The starting design is a 121-residue nanobody, modelled with all three of its binding loops (CDR1, CDR2 and CDR3) against a rhodanese domain-containing protein from Helicobacter. Every structure and binding effect described here is a model's prediction, not an experimental finding.

The target sequence, which may be one domain of the protein, is: MQYYGKNYKSLAKAVYKEDLKDILENEEWICVDIRMPEDFRRGHLRGARNITTQEELQEVLNQDKKILINCYLGHSASLLGTDLVEAGYLNIYYLDEAVANCL

The starting binder is: QVQLVETGGGLVQPGGSLRLSCTASGFDLEQFYMNWVRQAPGKGLEWLSGISMFDIRTYYADSVKGRFTISRDNAKNTLYLQMNSLQPDDTAVYFCARDGDSPGDDDFDYWGQGTQVTVSS

A model of the two together, with the target as the first chain:
């Protein structure tokens, strides 16, 4: 079992700021922001969706695309990433940086 | 303001059942890992069960696996712990606790006040 991440460890694959230029607004990717809506409105990764419910998450998971998850610092995203991989979802990635550093 | 309030504790005979509730305000339970923890008289905190954000997975300590069930009702913003086959050594104050977005740490950032469960003949 292989874990990824420099800052927070996860079974999902880690993404860093330098990777984002190839991911953001790329139709092969869906970017999911799990922060509170108020913070999402103040600034978020280009093209990201704010996901706050299981139903919204399932809709994204049902698409055949790579999924990048971000939270505030990377911790919650790393935990969700691991849970999703262990539940059998493929192509799960998380931002292993504070999202504020990537805006 | 974030608040967690536990209810449903009480006195029960060995072999009995209780369902604990934890109602959250100031945040949506669905967006957080949520946990049940207990503290028996004269003992430290014991983690019992957790449920992932978005209800992906549930987790149990070996001591309660098969007897306790964690769940939540997101429409009511309420977390539950169904406790079956209770024994005297399950006597404790039971707390719900929210996982924070903290670096490499199992610390919980918000706790309820706790609810007393007493299992006695």
């Amino acid at each position: 079992m292989q874990y990824y991440g420099k800052n927070y460890k996860s079974l999902a694959k880690a993404v860093y700021k330098e990777d984002l230029k190839d991911i953001l607004e790329n139709e092969e990717w869906i970017c999911v922001d799990i922060r509170m809506p108020e913070d999402f409105r103040r600034g978020h990764l280009r093209g990201a969706r704010n996901i706050t419910t299981q139903e919204e998450l399932q809709e994204v998971l049902n698409q055949d695309k790579k999924i990048l998850i971000n939270c505030y610092l990377g911790h919650s995203a790393s935990l969700l990433g691991t849970d999703l991989v262990e539940a059998g979802y493929l192509n799960i990635y998380y931002l292993d940086e504070a999202v504020a550093n990537c805006l | 303001q974030v608040q967690l309030v536990e209810t449903g504790g009480g006195l029960v005979q060995p072999g009995g059942s209780l369902r604990l509730s934890c109602t959250a305000s100031g945040f949506d339970l669905e967006q957080f890992y949520m946990n049940w923890v207990r503290q028996a008289p004269g003992k430290g905190l014991e983690w019992l069960s957790g449920i992932s954000m978005f209800d992906i997975r549930t987790y149990y300590a070996d001591s309660v696996k098969g007897r306790f069930t964690i769940s939540r009702d997101n429409a009511k913003n309420t977390l539950y712990l169904q406790m079956n086959s209770l024994q005297p050594d399950d006597t404790a104050v039971y707390f719900c606790a929210r996982d924070g977005d903290s670096p490499g740490d199992d610390d919980f950032d918000y706790w309820g006040q706790g609810t007393q469960v007493t299992v006695s003949s």

Residues are numbered sequentially along each chain, without an antibody numbering scheme. In the binder's CDR2, Phe54 nestles among target Ile34, Leu57, Leu80 and the stretch from Ile51 to Gln54, with Met53 alongside. Binder Arg57 forms a salt bridge with target Glu86, while binder Tyr33 and Tyr59 hydrogen-bond to target Asp83. From CDR1, Gln31 rests on target Thr52, and from CDR3, Asp101 hydrogen-bonds to the target backbone at Tyr72, His75 and Ser76. Each step edits the best design so far, called the reference, and is judged against it.

What happens when D28P in CDR1 is combined with D99Q and G104E in CDR3? The variant outperforms the starting design in silico and becomes the reference, with all three edits carried forward. Pro28 meets target Met36, where the aspartate had no lasting contact, and Gln99 settles against target Leu79, which Asp99 only grazed. Glu104 finds no steady partner. Removing charges beside hydrophobic residues plausibly helps, but no single edit can take the credit.

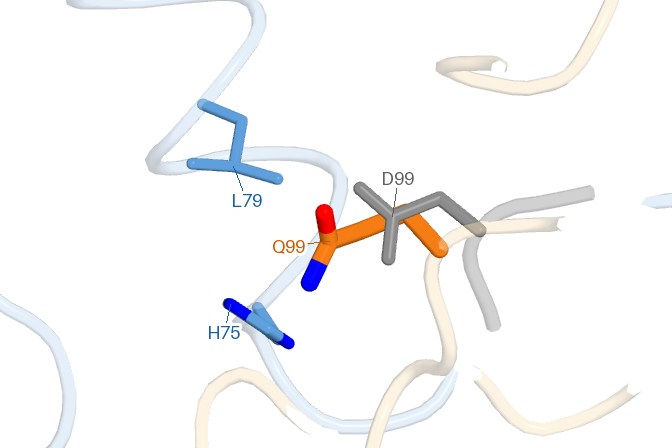
The D99Q edit beside target His75 and Leu79, with the old side chain in gray, the new one in orange and target residues in blue. Only one of the repeated predictions is pictured each time, with dashes for its possible hydrogen bonds; some don't hold up in repeat predictions, and the text doesn't count them.

How does S102R, a long, positive side chain in CDR3, fare? It ties with the reference in silico and is not kept. The backbone of Ser102 hydrogen-bonds to target Tyr8 and His75, whereas Arg102 only brushes target Leu73. Nearby, some packing is lost and binder Asp101 gains a hydrogen bond to target Ser76, so the changes may offset one another.

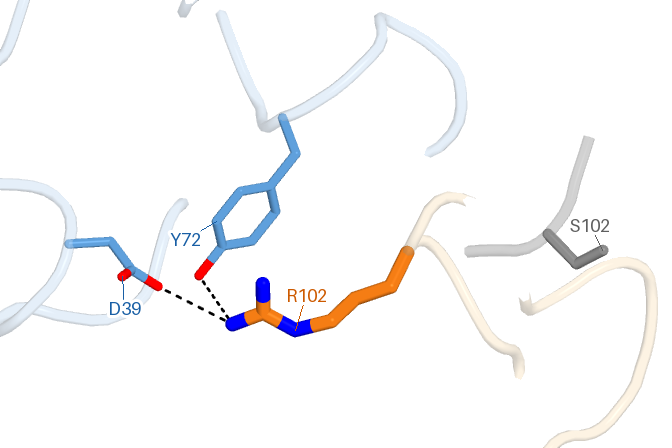
S102R near target Asp39 and Tyr72, with the old binder laid onto the new pose.

And P103L, one residue further along? The computed result is about level, so Pro103 stays. Both side chains lie against target Tyr8, and the backbone hydrogen bond that leucine adds to that residue brings no evident advantage.

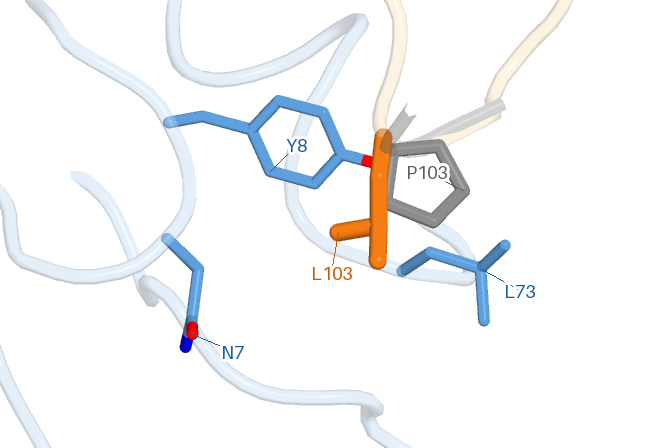
P103L with target Asn7, Tyr8 and Leu73.

What comes of S52K and F54T in CDR2, together with S102V in CDR3? This step underperforms the reference by a wide margin in silico. The binder can no longer be placed reliably, so its new contacts are unknown. Threonine is probably too small for the hydrophobic pocket that Phe54 fills, though the longer Lys52 or the branched Val102 could also be responsible.

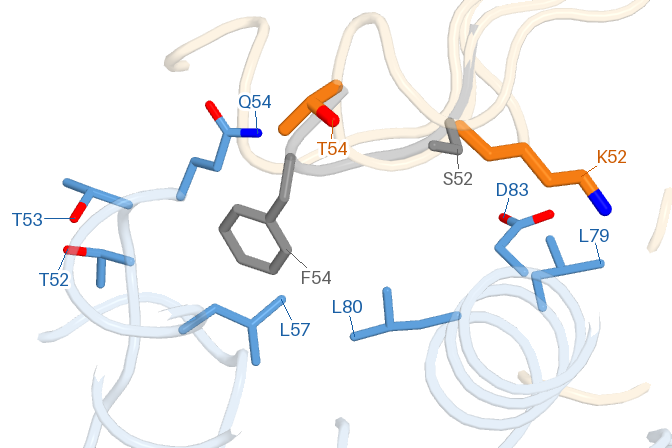
F54T and S52K laid onto the earlier pose, near target Gln54, Leu57, Leu80 and Asp83.

Does Q31L, a hydrophobic edit in CDR1, make a difference? In silico it makes almost none, and the reference stands. Leucine leans on target Thr52 as glutamine does and reaches nothing new, which suggests that this contact does not need the amide.

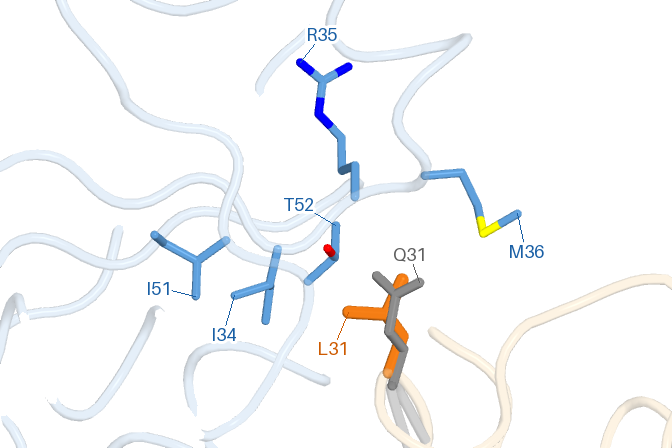
Q31L with target Ile34, Met36 and Thr52.

How does CDR2 respond to S52I, M53Y and D55S at once? The variant heavily underperforms in silico, with no dependable placement on the target. In the reference, Met53 fits against target Ile34 and Leu80, Ser52 skims target Asp83, and Asp55 has no regular partner. Added bulk at binder positions 52 and 53 may crowd the interface, but the three effects cannot be separated.

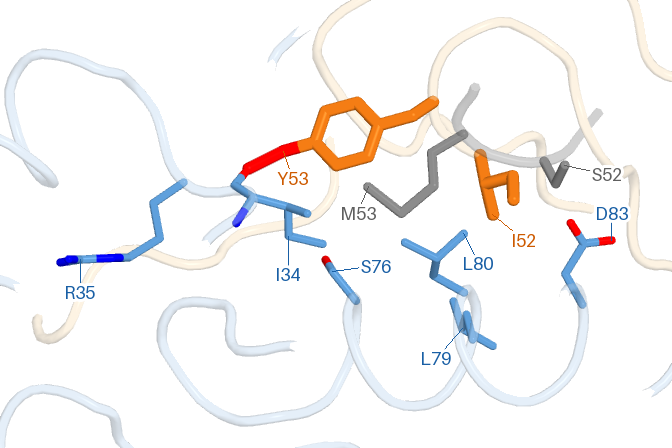
M53Y and S52I near target Ile34, Ser76, Leu80 and Asp83.

What about P28T in CDR1 with F54S and Y59H in CDR2? Together they underperform severely in silico, leaving the binding arrangement uncertain. The edits replace the proline on target Met36, the phenylalanine in the pocket and a tyrosine bonded to target Asp83. Shrinking Phe54 to a polar serine is a likely contributor, although this step does not isolate it.

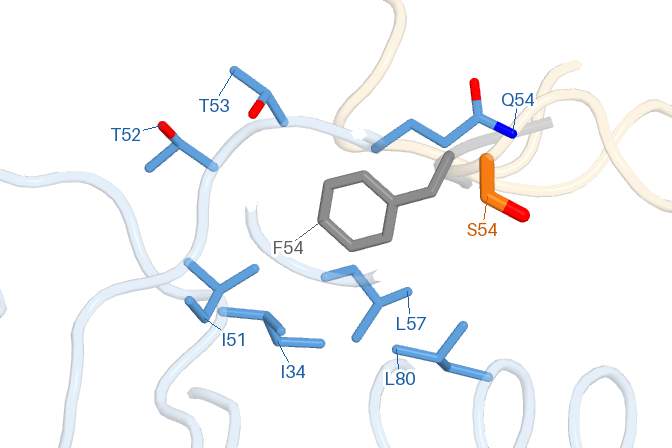
F54S laid onto the earlier pose, among target Ile34, Ile51, Leu57 and Leu80.

What does D101T do in CDR3? On its own it greatly underperforms the reference in silico. Asp101 hydrogen-bonds to the backbone of target Leu73, His75 and Ser76, where a loop leads into a helix, while Thr101 makes only glancing contact with the last two. Backbone NH groups at the start of a helix suit a carboxylate, and a neutral hydroxyl is probably a poor substitute.

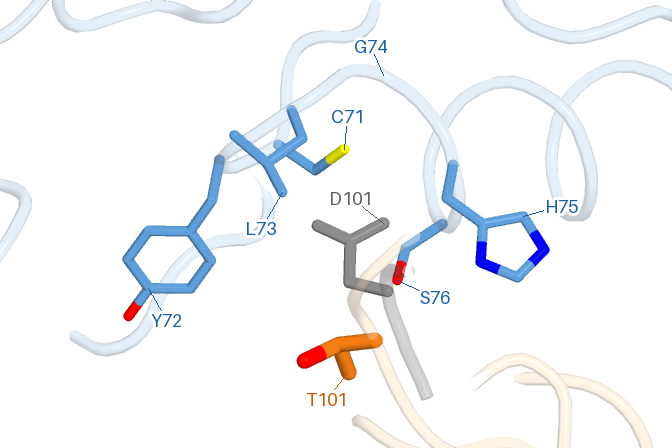
D101T beside the target stretch from Cys71 to Ser76.

Where do F54Y and R57N in CDR2, plus Q99S in CDR3, leave the design? It underperforms in silico. Tyr54 retains the pocket contacts and hydrogen-bonds to the backbone of target Ile51. Asn57 bonds to target Asp83 but gives up the salt bridge to Glu86, Ser99 loses hold of target Leu79, and binder Asp101 sheds some backbone bonds. These losses may outweigh the gains, and the effect of tyrosine alone remains unknown.

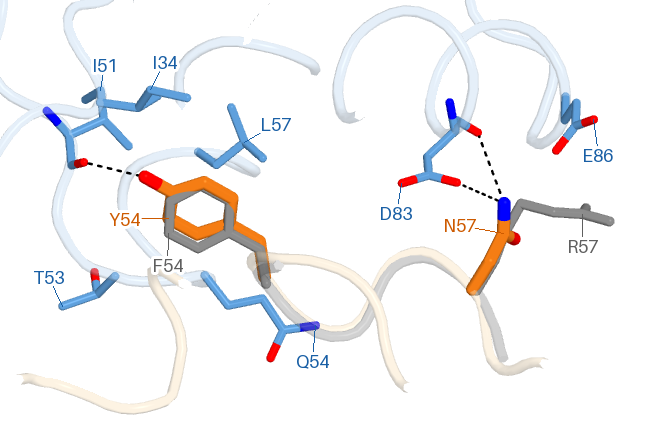
F54Y and R57N with target Ile51, Leu57, Asp83 and Glu86.

What if the only edit is F54L, which keeps this CDR2 position hydrophobic? The result underperforms sharply in silico, and no trustworthy pose emerges. Leucine is smaller than phenylalanine and lacks its flat ring. The pocket therefore seems to need aromatic size and shape, a reading consistent with tyrosine staying seated there.

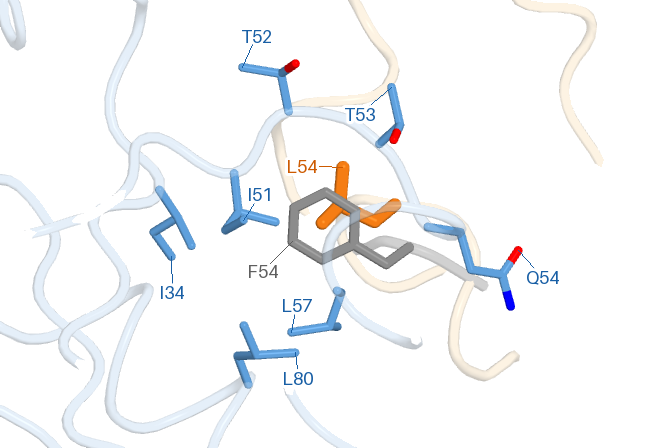
F54L among target Ile34, Ile51, Leu57 and Leu80.

How is an aromatic ring received in CDR1, with Q31F? This variant underperforms the reference by a long way in silico and has no well-defined position on the target. Glutamine and leucine both fit against target Thr52, so a broad, rigid ring may be more than the space allows.

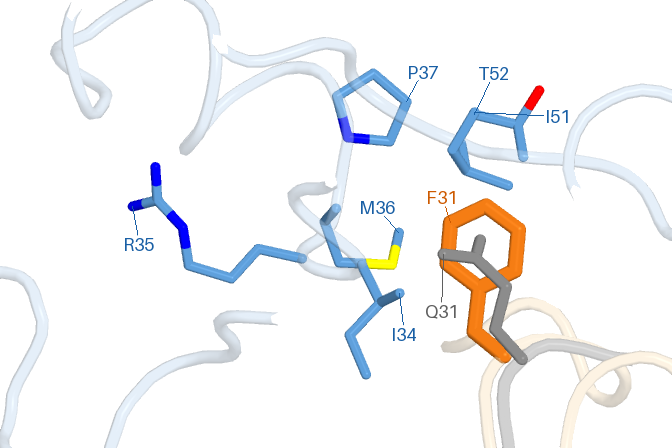
Q31F near target Met36, Pro37 and Thr52.

What follows from M53L, an exchange of similarly sized side chains in CDR2? Leucine underperforms methionine in silico. Met53 touches both Ile34 and Leu80 of the target, but Leu53 keeps only Leu80. The longer, unbranched methionine appears better able to span the two.

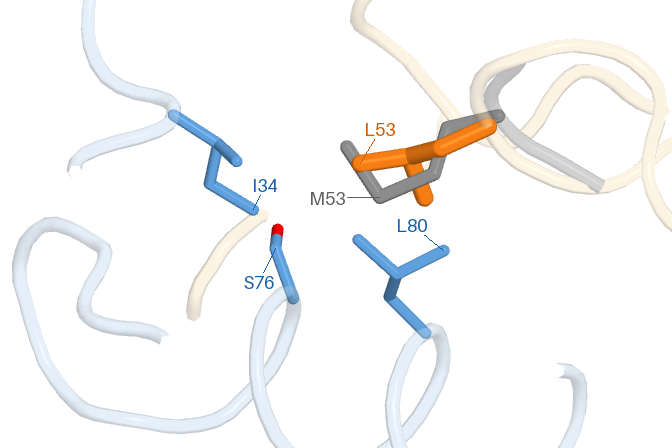
M53L with target Ile34, Ser76 and Leu80.

Suppose each loop takes an edit, with Q31M, F54T and D101T: what then? The combination strongly underperforms in silico, and where it would sit is unclear. D101T is already costly alone, and F54T removes the ring from the pocket. Those two could account for the result, so it says little about Met31.

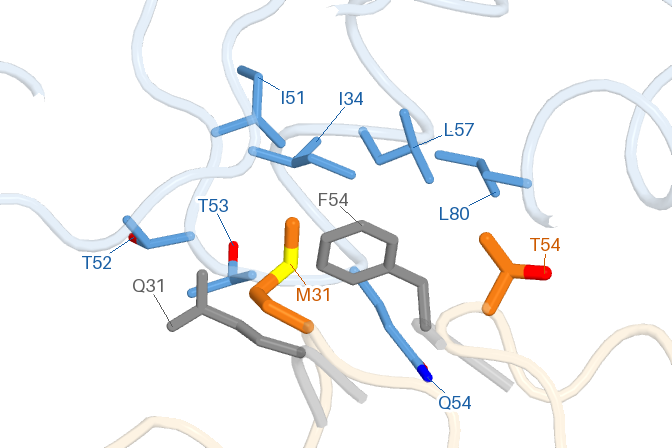
F54T and Q31M near target Ile34, Thr52, Leu57 and Leu80.

How do Q31W, S52N and D105N, again one per loop, compare with the reference? They underperform it by a large margin in silico, without a credible pose. Binder Ser52 and Asp105 have only faint contacts in the reference, with target Asp83 and His75 respectively. Given the Q31F result, the still larger tryptophan is a reasonable suspect, though the other edits may contribute.

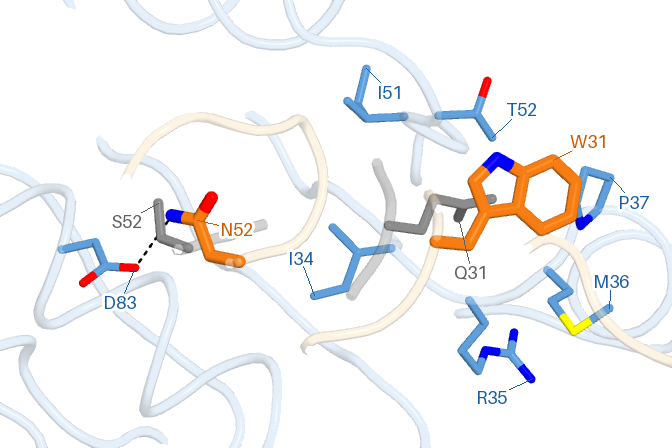
Q31W and S52N with target Met36, Thr52 and Asp83.

What is the effect of D101I, a hydrocarbon side chain in CDR3? It underperforms in silico. Ile101 lies against target Tyr72 but cannot make the aspartate's hydrogen bonds to the target backbone. The new hydrophobic contact may partly compensate, which would explain a smaller setback than with threonine.

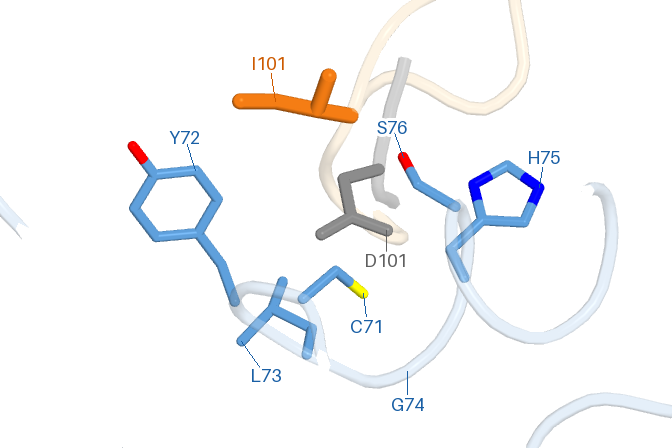
D101I beside the target stretch from Cys71 to Ser76.

And what does Q31M do by itself in CDR1? It outperforms the reference in silico and is carried forward. Met31 keeps the contact with target Thr52 and also reaches target Met36. A slender, flexible hydrophobic chain can apparently extend further than leucine while fitting where the aromatic rings may not. Its earlier companions, F54T and D101T, seem to have masked this benefit.

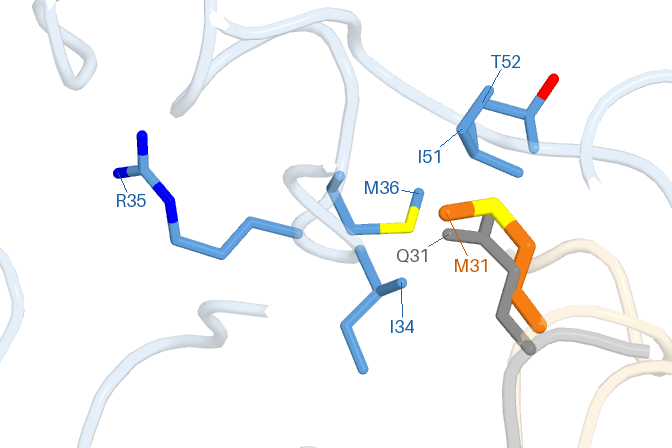
Q31M with target Ile34, Met36 and Thr52.

What happens when Y33A trims a CDR1 ring down to a methyl group? The trimmed design outperforms the reference in silico and takes its place. Tyr33 lies against target Leu79 and Asp83, with hydrogen bonds to Asp83 and the helix backbone, and Ala33 keeps none of this. Elsewhere, binder Tyr59 gains a hydrogen bond to target Glu86, while binder Ser102 loses one to target His75. The contacts do not readily explain the gain, though the extra room might let neighbours settle.

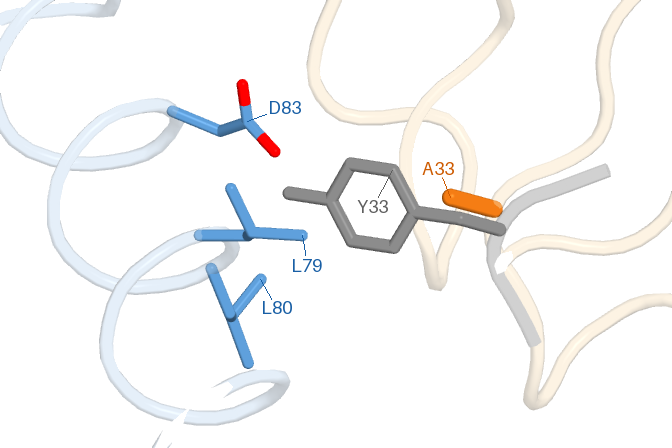
Y33A opposite target Leu79, Leu80 and Asp83.

With Met31 and Ala33 in place, how does S102R behave in CDR3? It again roughly matches the reference in silico and is left out. Arg102 rests more fully on target Leu73 than serine does, but binder Asp101 loses its bond to the backbone of target Tyr72, perhaps an even trade.

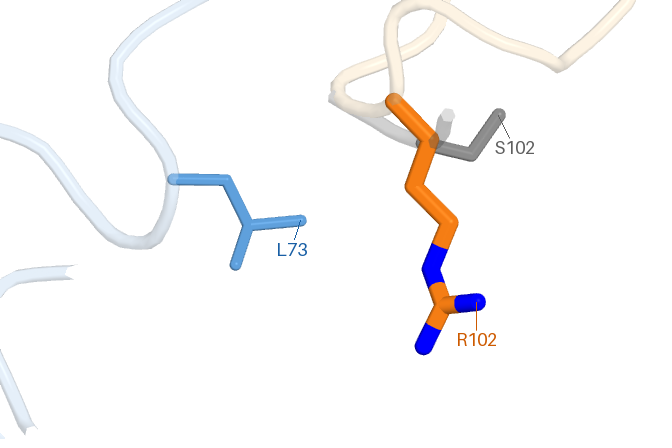
S102R next to target Leu73.

What does D105Y, an acid exchanged for a ring in CDR3, bring? Performance in silico is essentially unchanged, so Asp105 remains. The aspartate just grazes target His75 and the tyrosine makes no persistent contact, suggesting a position at the fringe of the interface.

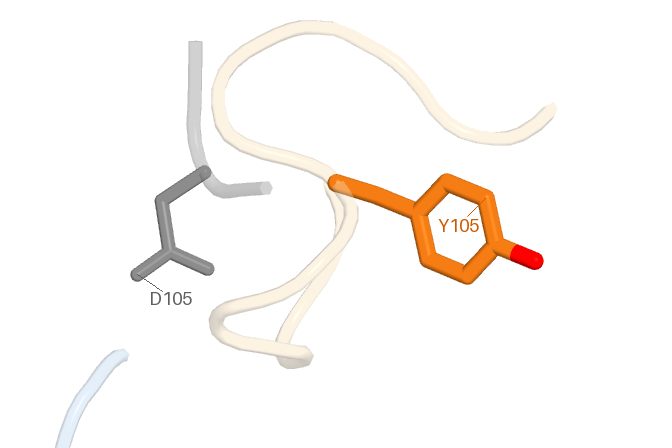
D105Y, with the old binder laid onto the new pose and no target residue close enough to draw.

The best design overall is the one made by the Y33A step, carrying D28P, Q31M, Y33A, D99Q and G104E. It far outperforms the starting design in silico, and its interface is predicted with confidence.

Its sequence is: QVQLVETGGGLVQPGGSLRLSCTASGFPLEMFAMNWVRQAPGKGLEWLSGISMFDIRTYYADSVKGRFTISRDNAKNTLYLQMNSLQPDDTAVYFCARQGDSPEDDDFDYWGQGTQVTVSS

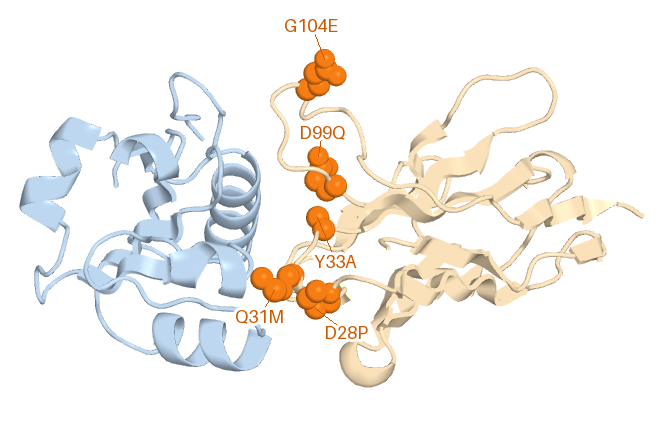
The whole final complex, with the target in pale blue, the binder in pale orange and side chains that differ from the start as orange spheres.

Against this target, the predictions favor a hydrophobic centre with polar anchors beside it. Binder position 54 calls for an aromatic ring, with phenylalanine the best supported, in the pocket lined by target Ile34, Ile51, Leu57 and Leu80. Flexible methionines suit binder position 53, spanning target Ile34 and Leu80, and position 31, spanning target Met36 and Thr52. Aspartate is preferred at binder position 101, facing the target backbone around His75 and Ser76. Binder Arg57 and Tyr59 complement the target's acidic Asp83 and Glu86, and binder Pro28 and Gln99 cover target Met36 and Leu79, although none of these four is tested alone.

The predictions also favor alanine over tyrosine at binder position 33 and are indifferent to the single edits tried at 102, 103 and 105. They argue against smaller side chains at 54, aromatic bulk at 31, leucine at 53 and loss of the carboxylate at 101.